Scientist: The target is superoxide dismutase, with this sequence: MEAWPANIEGVNMAYTAKDFLHLLGKLKGISDKQLEAHFGLYKGYVNKMNEIAEKLAKQDKAAANYSFGEFSELKRREAVAFNGTFLHELYFENLQAKGSPSPKLKKAAEEAFGSWETFVQDMKSSASSTPGWVVATYNKITKKLHTYILFEHHIGLPIGQEIILALDCWEHAFMIDYGTNKGEYLKAFFENINWDVANKRFEKC

The starting binder is a nanobody: QVQLVESGGGLVQAGGSLRLSCAASGFTVKYGNMYWYRQAPGKEREWVAAILKGGGRIEYADSVKGRFTISRDNAKNTVYLQMNSLKPEDTAVYYCYVEFEGPYWGQGTQVTVSA

Backbone model:
């Protein structure tokens, strides 16, 4: 809705954080306390993304220097803040249990992984292999579903991916509820997936 | 390069106090989510406390609430864990951990609480 306010005079393109308060009281095994802490971190990424964009607009680009320039550092951090913002939006959007995997999505998972169950296990095993993100994607180049792990927010995603599910495996996603028990968090995540969202994302592929 | 170096561990009698320090380099601590974890011999590593970036929201594991205090000194780029009313079950290696663009662990500091 208010994702990218436009101004024809070439002024201020600040992004406004989305409101996910509808999730409070609605998840099983993911507490409101955990969600509220996580919303605060998400808003931090939105603020950092806007700050970086604003600072880049003011940079003397002729003074760029790989080792010592503010412009160069801002460019290196730009993707971190951007993906930190939008991966969290994708994650919150695919929460609040609803629907079931569509026949089309199930068939795609069977074609790519051999069975739906193997696809789910691949995601869980991938989650054990990263302290960052697991994404299930449709790869527009291979024409298949894939899973990928991301380190940080911006490392590990191949080109040509459409994200179907985002699973936050950072400690901030679960440590209040589960401490180090990522396995119990993963059970809760899968019980709370909004499949209507995942199905709609896949339909656009 | 992000590095975390813990210090302040040692041997203390039950009921005593210790303050652990986590000196950070390669980033500014207020921009990271900073945590303490601990691991007793033969047990899984468990979360103890967190101080989150920005406004500094603080959370504790139930087992230490009211006895331990996490804090951050931005001028020294250091996170602390003040441990009061120590019990033998607090005996563990204590690890500092940060989420800052990536995950980073310290090497740990031993805390031993004698009866």
């Amino acid at each position: 809705m208010e994702a990218w306010p436009a101004n024809i005079e070439g002024v201020n393109m600040a992004y406004t954080a989305k409101d996910f308060l509808h999730l409070l009281g609605k998840l099983k095994g993911i507490s409101d306390k955990q969600l509220e802490a996580h919303f605060g971190l998400y808003k931090g990424y939105v603020n950092k993304m806007n700050e970086i964009a604003e600072k880049l607009a003011k940079q003397d680009k002729a003074a760029a220097n790989y080792s010592f320039g503010e412009f160069s550092e801002l460019k290196r951090r730009e993707a971190v803040a951007f993906n930190g913002t939008f991966l969290h939006e994708l994650y919150f959007e695919n929460l609040q249990a609803k629907g079931s995997p569509s026949p089309k999505l199930k068939k795609a998972a069977e074609e790519a992984f051999g069975s739906w169950e193997t696809f789910v296990q691949d995601m869980k095993s991938s989650a054990s292999s990263t302290p960052g993100w697991v994404v299930a994607t449709y790869n527009k180049i291979t024409k298949k579903l894939h899973t990928y792990i991301l380190f940080e927010h911006h490392i590990g995603l191949p080109i040509g991916q459409e994200i179907i599910l985002a699973l936050d495996c950072w400690e901030h996603a679960f440590m209040i509820d589960y401490g180090t028990n990522k396995g119990e968090y993963l059970k809760a995540f899968f019980e709370n997936i909004n499949w209507d969202v995942a199905n709609k994302r896949f339909e656009k592929c | 390069q992000v590095q975390l170096v813990e210090s302040g561990g040692g041997l203390v009698q039950a009921g005593g106090s210790l303050r652990l320090s986590c000196a950070a380099s390669g980033f500014t601590v207020k921009y990271g989510n900073m945590y303490w974890y601990r691991q007793a011999p033969g047990k899984e590593r468990e979360w103890v406390a967190a101080i989150l970036k920005g406004g500094g929201r603080i959370e504790y594991a139930d087992s230490v609430k009211g006895r331990f205090t996490i804090s951050r000194d931005n001028a020294k780029n250091t996170v602390y864990l003040q441990m009061n009313s120590l019990k033998p079950e607090d005996t563990a290696v204590y690890y500092c951990y940060v989420e800052f663009e990536g995950p980073y662990w310290g090497q740990g500091t031993q805390v031993t609480v004698s009866a």

Where does it sit?

Colleague: Across helices and loops of the target. The helices contribute Ala37, Leu41, Tyr45 and Lys48, along with Glu171, His172 and Met175, while the loops supply Pro131, Glu152 and Trp170. Numbering runs sequentially along each chain, with no antibody scheme. Every structure and binding outcome here is computed, and none is measured.

Scientist: What does the first round, R57Q in the binder's CDR2, do?

Colleague: Predicted affinity holds about level. Glutamine rests against the target's Ala37 as arginine does, so the positive charge seems dispensable. Elsewhere, binder Asn33 loses touch with target Leu41, and binder Glu59 with target Lys33. The baseline stays as it is.

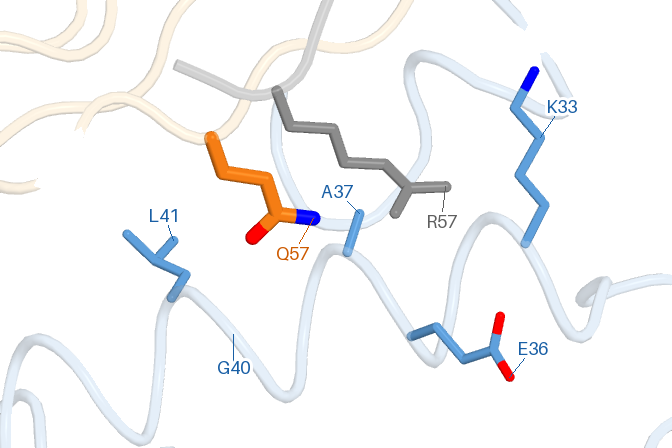
R57Q near target Ala37, Gly40 and Leu41, with the old side chain gray, the new one orange and target residues blue. These views use one predicted model apiece and draw its polar contacts as dashes; some don't hold up in repeat predictions, and the text doesn't count them.

Scientist: What about R57M together with E99D, E101K and G102H in CDR3?

Colleague: The modelled interface deteriorates, and no reliable placement emerges. In the baseline, binder Glu99 hydrogen-bonds to target Glu171 and His172, and binder Glu101 forms a salt bridge with target Arg77. Shortening one acid and reversing the other's charge could disrupt both, but no single edit can be blamed. All are dropped.

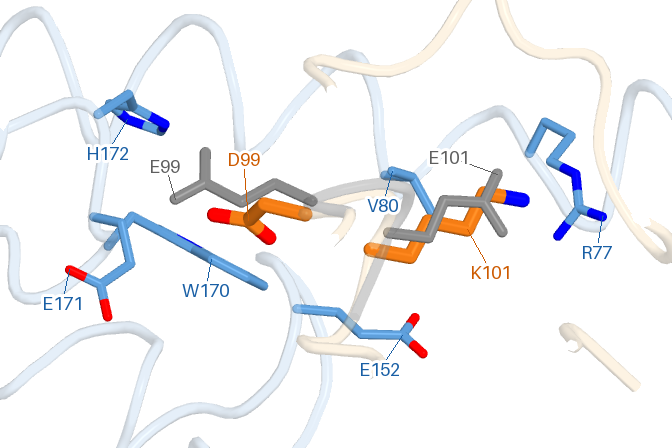
E99D and E101K laid onto the earlier pose, near target Arg77, Glu152, Glu171 and His172.

Scientist: And L52F, in CDR2?

Colleague: Predicted affinity rises. Leucine only grazes the target's Ala37 and Met175, whereas phenylalanine settles against both. The larger ring probably fills nonpolar space that leucine leaves open. Although binder Asn33 and Lys53 slip off target Leu41, this becomes the baseline.

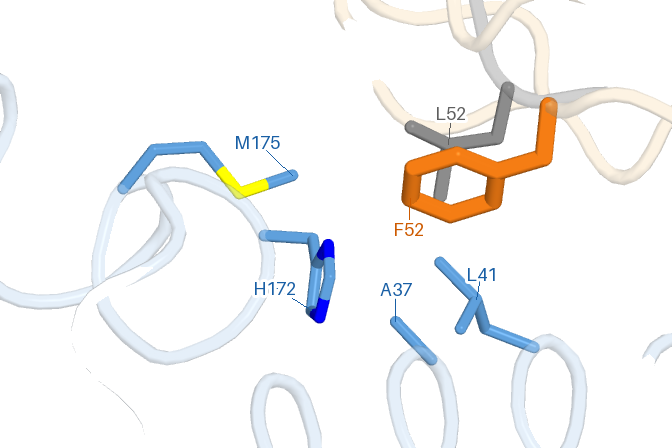
L52F beside target Ala37, Leu41, His172 and Met175.

Scientist: Does a bigger ring matter in CDR1, with Y31W?

Colleague: The modelled interface is essentially unchanged. Tryptophan lies against the target's Lys48 and Arg77, which tyrosine hardly reaches, while binder Glu59 loses target Ile176. Extra contact with such flexible, charged side chains may be worth little. Tyr31 stays.

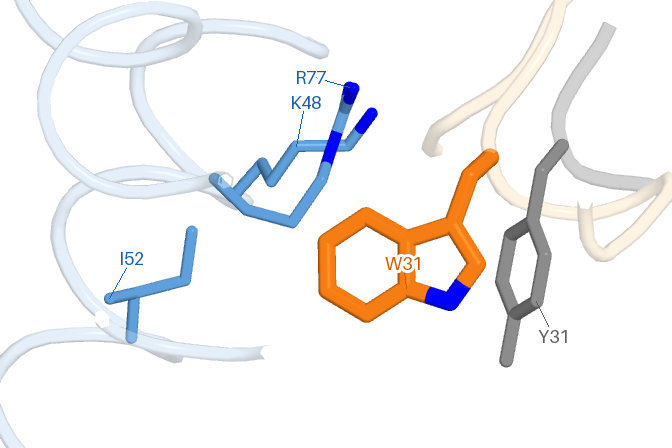
Y31W beside target Lys48 and Arg77.

Scientist: What happens with R57Q again, now alongside Phe52?

Colleague: This time predicted affinity rises. Arginine simply leans on target Ala37, but glutamine hydrogen-bonds to its backbone and nestles against Gly40. The binder's framework Arg45 also picks up target Thr180. Phe52 may shift the loop enough for the amide to reach its partner, so an edit's value can depend on its neighbours. Gln57 joins the baseline.

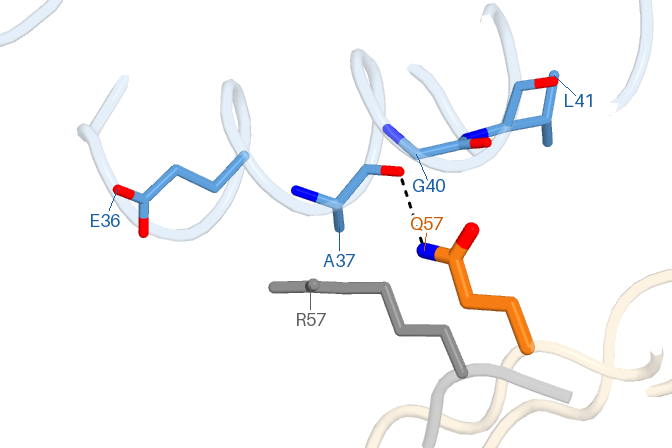
R57Q beside target Ala37, Gly40 and Leu41.

Scientist: Next come Q57R, E59P, Y97E and P103E together.

Colleague: The modelled interface deteriorates sharply, leaving no trustworthy binding position. The edits remove binder Gln57's hydrogen-bonding amide, put a rigid proline in a strand, and place an acid where binder Tyr97 meets the target's acidic Glu171. Strain and repulsion are plausible, but their shares are unknown. The baseline stands.

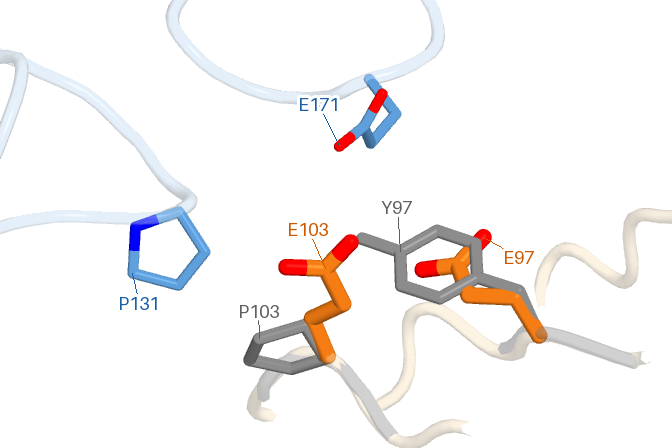
P103E and Y97E laid onto the earlier pose, near target Pro131 and Glu171.

Scientist: How does K53F in CDR2 fare?

Colleague: It raises predicted affinity. Lysine touches and hydrogen-bonds to target Tyr45. Phenylalanine gives up that bond but spreads across Leu41, Gly44, Tyr45 and Lys48. Because glycine has no side chain, this helix face offers room for a flat ring, which likely explains the gain. Phe53 is carried forward.

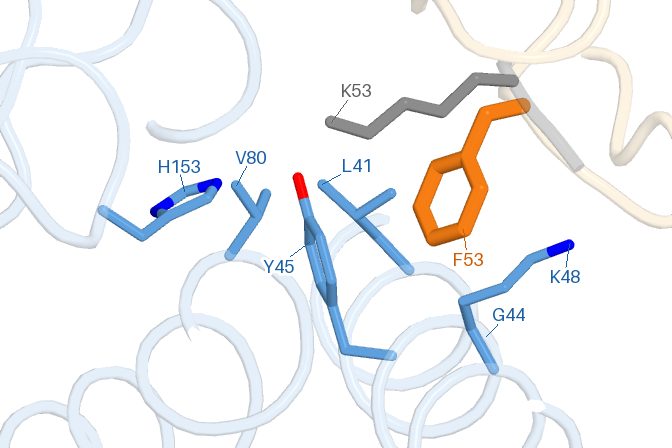
K53F against target Leu41, Gly44, Tyr45 and Lys48.

Scientist: And E99D by itself, keeping the charge?

Colleague: Predicted affinity falls steeply. Glutamate hydrogen-bonds to the backbone of target Glu171 and His172, and also to the histidine's side chain. Aspartate keeps that last bond and the contact with Trp170, but loses the backbone bonds. Being one carbon shorter, it apparently cannot reach them. Binder Tyr35 also comes away from His172. Glu99 remains.

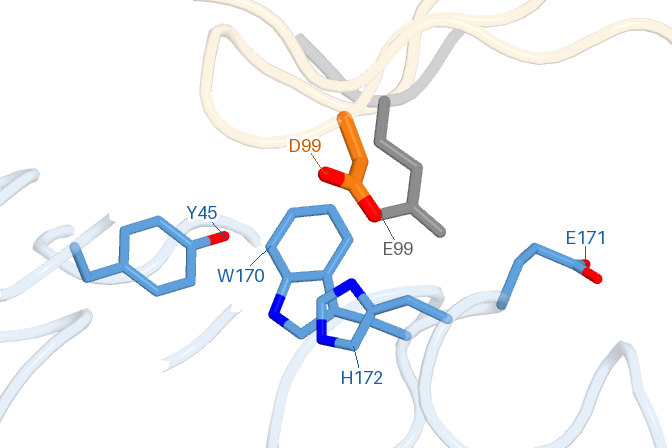
E99D near target Trp170, Glu171 and His172.

Scientist: What if Y97G removes a nearby CDR3 side chain altogether?

Colleague: Predicted affinity scarcely moves. Tyrosine sits against target Glu171, while glycine makes no lasting contact, and binder Tyr35 and Arg45 lose some packing too. The ring evidently contributes little overall despite touching the target. With no gain, the baseline keeps Tyr97.

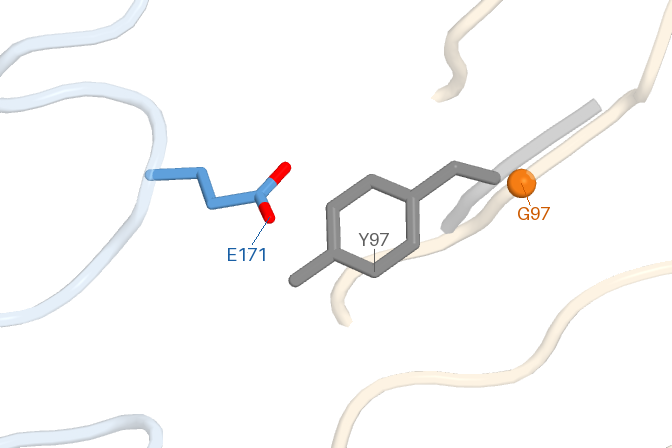
Y97G beside target Glu171.

Scientist: Further along CDR3, what does P103S do?

Colleague: The modelled interface improves. Serine touches target Pro131 just as proline does, so the gain seems to lie elsewhere. Binder Tyr31 now hydrogen-bonds to target Glu73, and binder Glu101 reaches target His154, though binder Tyr60 loses a backbone bond to target Lys33. Releasing proline's constraint may let the binder settle differently. Ser103 enters the baseline.

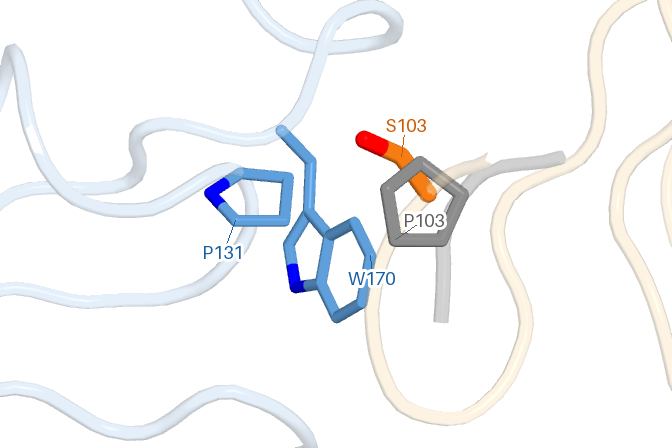
P103S near target Pro131 and Trp170.

Scientist: With that bond to Glu73 present, what about Y31Q?

Colleague: There is no real change in predicted affinity. Glutamine preserves the hydrogen bond to target Glu73 but gives up tyrosine's packing against Glu73 and Arg77, while binder Tyr60 regains its bond. Together with the tryptophan result, this suggests a tolerant position. Tyr31 is retained.

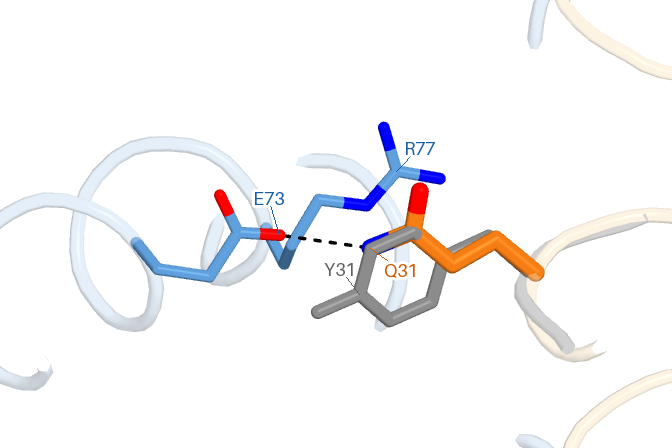
Y31Q near target Glu73 and Arg77.

Scientist: Back in CDR2, how does Q57L compare?

Colleague: Predicted affinity falls. In this baseline, glutamine hydrogen-bonds to the backbone of target Ala37 and Leu41. Leucine still covers Gly40, but its side chain cannot make those bonds, and binder Phe53 loses target Gly44. Similar bulk seems a poor substitute for the amide, so Gln57 stays.

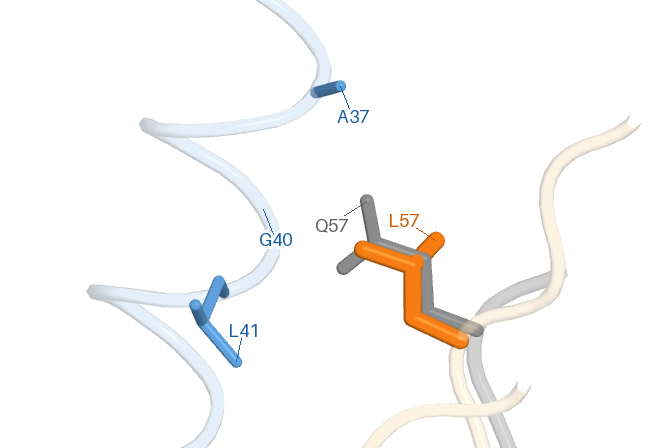
Q57L beside target Ala37, Gly40 and Leu41.

Scientist: What does a nonpolar residue do in CDR3, with E99I?

Colleague: The modelled interface deteriorates badly, and the binder has no dependable placement. There are no new contacts to interpret, but isoleucine cannot accept the hydrogen bonds that glutamate takes from target Glu171 and His172, which is the likely cause. The edit is discarded.

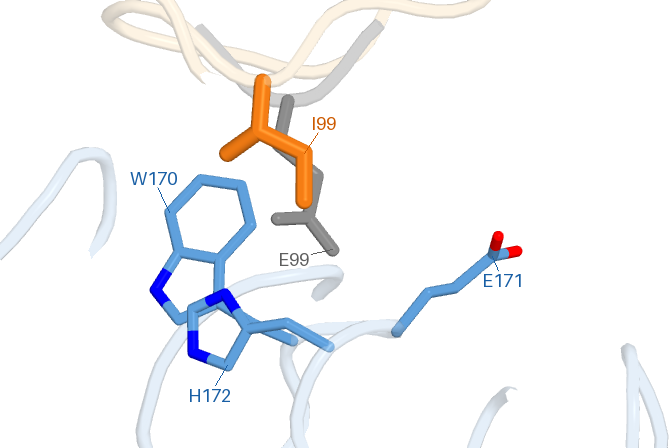
E99I near target Trp170, Glu171 and His172.

Scientist: Now F52W, F53Y and G55Y in CDR2, with F100Y in CDR3?

Colleague: Together they raise predicted affinity. Binder Trp52 keeps phenylalanine's contacts with target Leu41, His172 and Met175, and adds Ala37. Tyr55 lies on target Lys43, Gly44 and Asn47, where glycine makes no steady contact. Tyr53 holds target Tyr45 and Lys48 but relinquishes Leu41 and Gly44. Tyr100, like the phenylalanine it replaces, only brushes the target. Broader aromatic coverage of the helix may explain the gain, though no edit is isolated. The whole set enters the baseline.

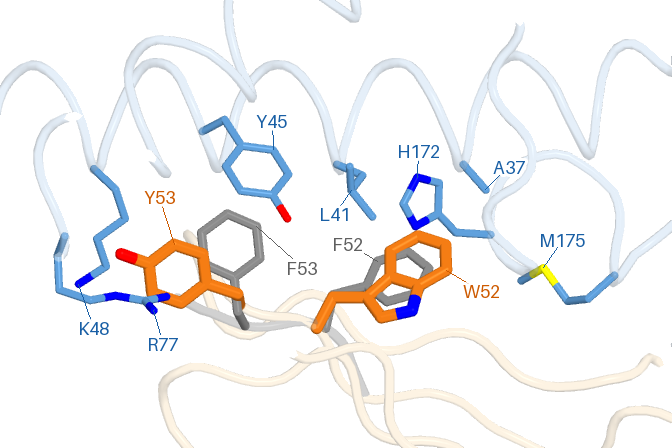
F52W and F53Y near target Ala37, Leu41, Tyr45, Lys48, His172 and Met175.

Scientist: And another ring, N33F in CDR1?

Colleague: That brings a large fall in predicted affinity. Asparagine skims target Leu41, Tyr45 and His172. Phenylalanine presses on Leu41 and Tyr45, while binder Arg45 loses target Thr180. These contacts don't explain so large a loss, though the ring may crowd the neighbouring aromatics. Asn33 stays.

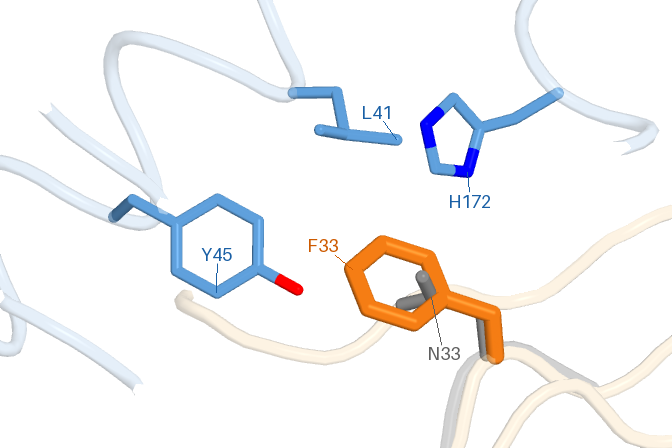
N33F near target Leu41, Tyr45 and His172.

Scientist: What about the smaller valine, E99V?

Colleague: Predicted affinity drops heavily. Valine touches target Trp170 but makes none of glutamate's hydrogen bonds. Binder Tyr31 and Tyr35 also lose their bonds to target Glu73 and the His172 backbone, and new packing of binder Tyr100 on target Arg77 does not compensate. With the aspartate and isoleucine results, this suggests position 99 needs both reach and hydrogen-bond acceptors. The baseline is unchanged.

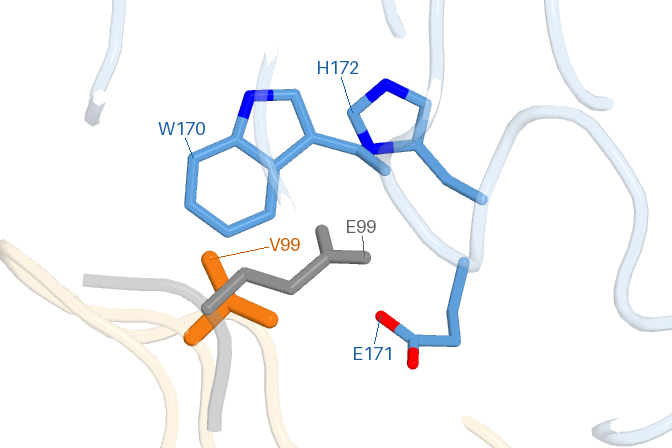
E99V near target Trp170, Glu171 and His172.

Scientist: Which design comes out best overall?

Colleague: The one carrying L52W, K53Y, G55Y, R57Q, F100Y and P103S relative to the start. Its predicted affinity is far higher, and its interface is modelled with confidence. Its sequence is: QVQLVESGGGLVQAGGSLRLSCAASGFTVKYGNMYWYRQAPGKEREWVAAIWYGYGQIEYADSVKGRFTISRDNAKNTVYLQMNSLKPEDTAVYYCYVEYEGSYWGQGTQVTVSA

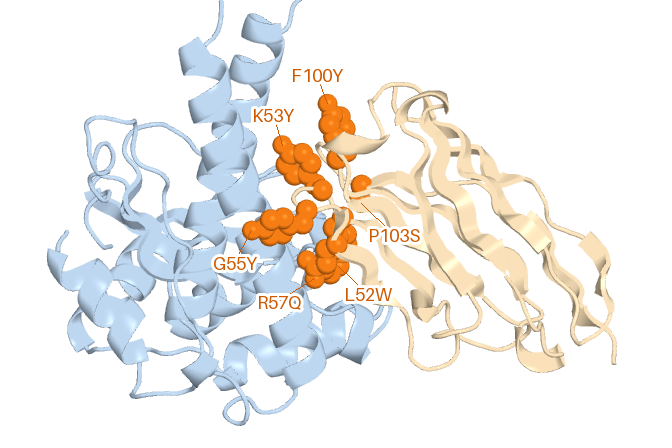
The final complex, with the target pale blue, the binder pale orange and side chains that differ from the start as orange spheres.

Scientist: So what does this target want from a binder?

Colleague: The predictions favor a polar anchor in CDR3 and broad packing from CDR2. The anchor is binder Glu99, long enough to hydrogen-bond to the backbone of target Glu171 and His172. In CDR2, they favor an aromatic at 52 between target Ala37 and Met175, another at 53 against Tyr45 and Lys48, and glutamine at 57 bonding to the helix backbone. Tyr55 extends that surface, although its separate value is unknown. Serine is preferred to proline at 103, while binder positions 31 and 97 tolerate the single edits tried.

The predictions argue against shortening Glu99 or making it nonpolar, replacing Gln57's amide with leucine, and putting a bulky ring at binder position 33. They favor added bulk only where the target seems to have room, with the backbone hydrogen bonds kept intact.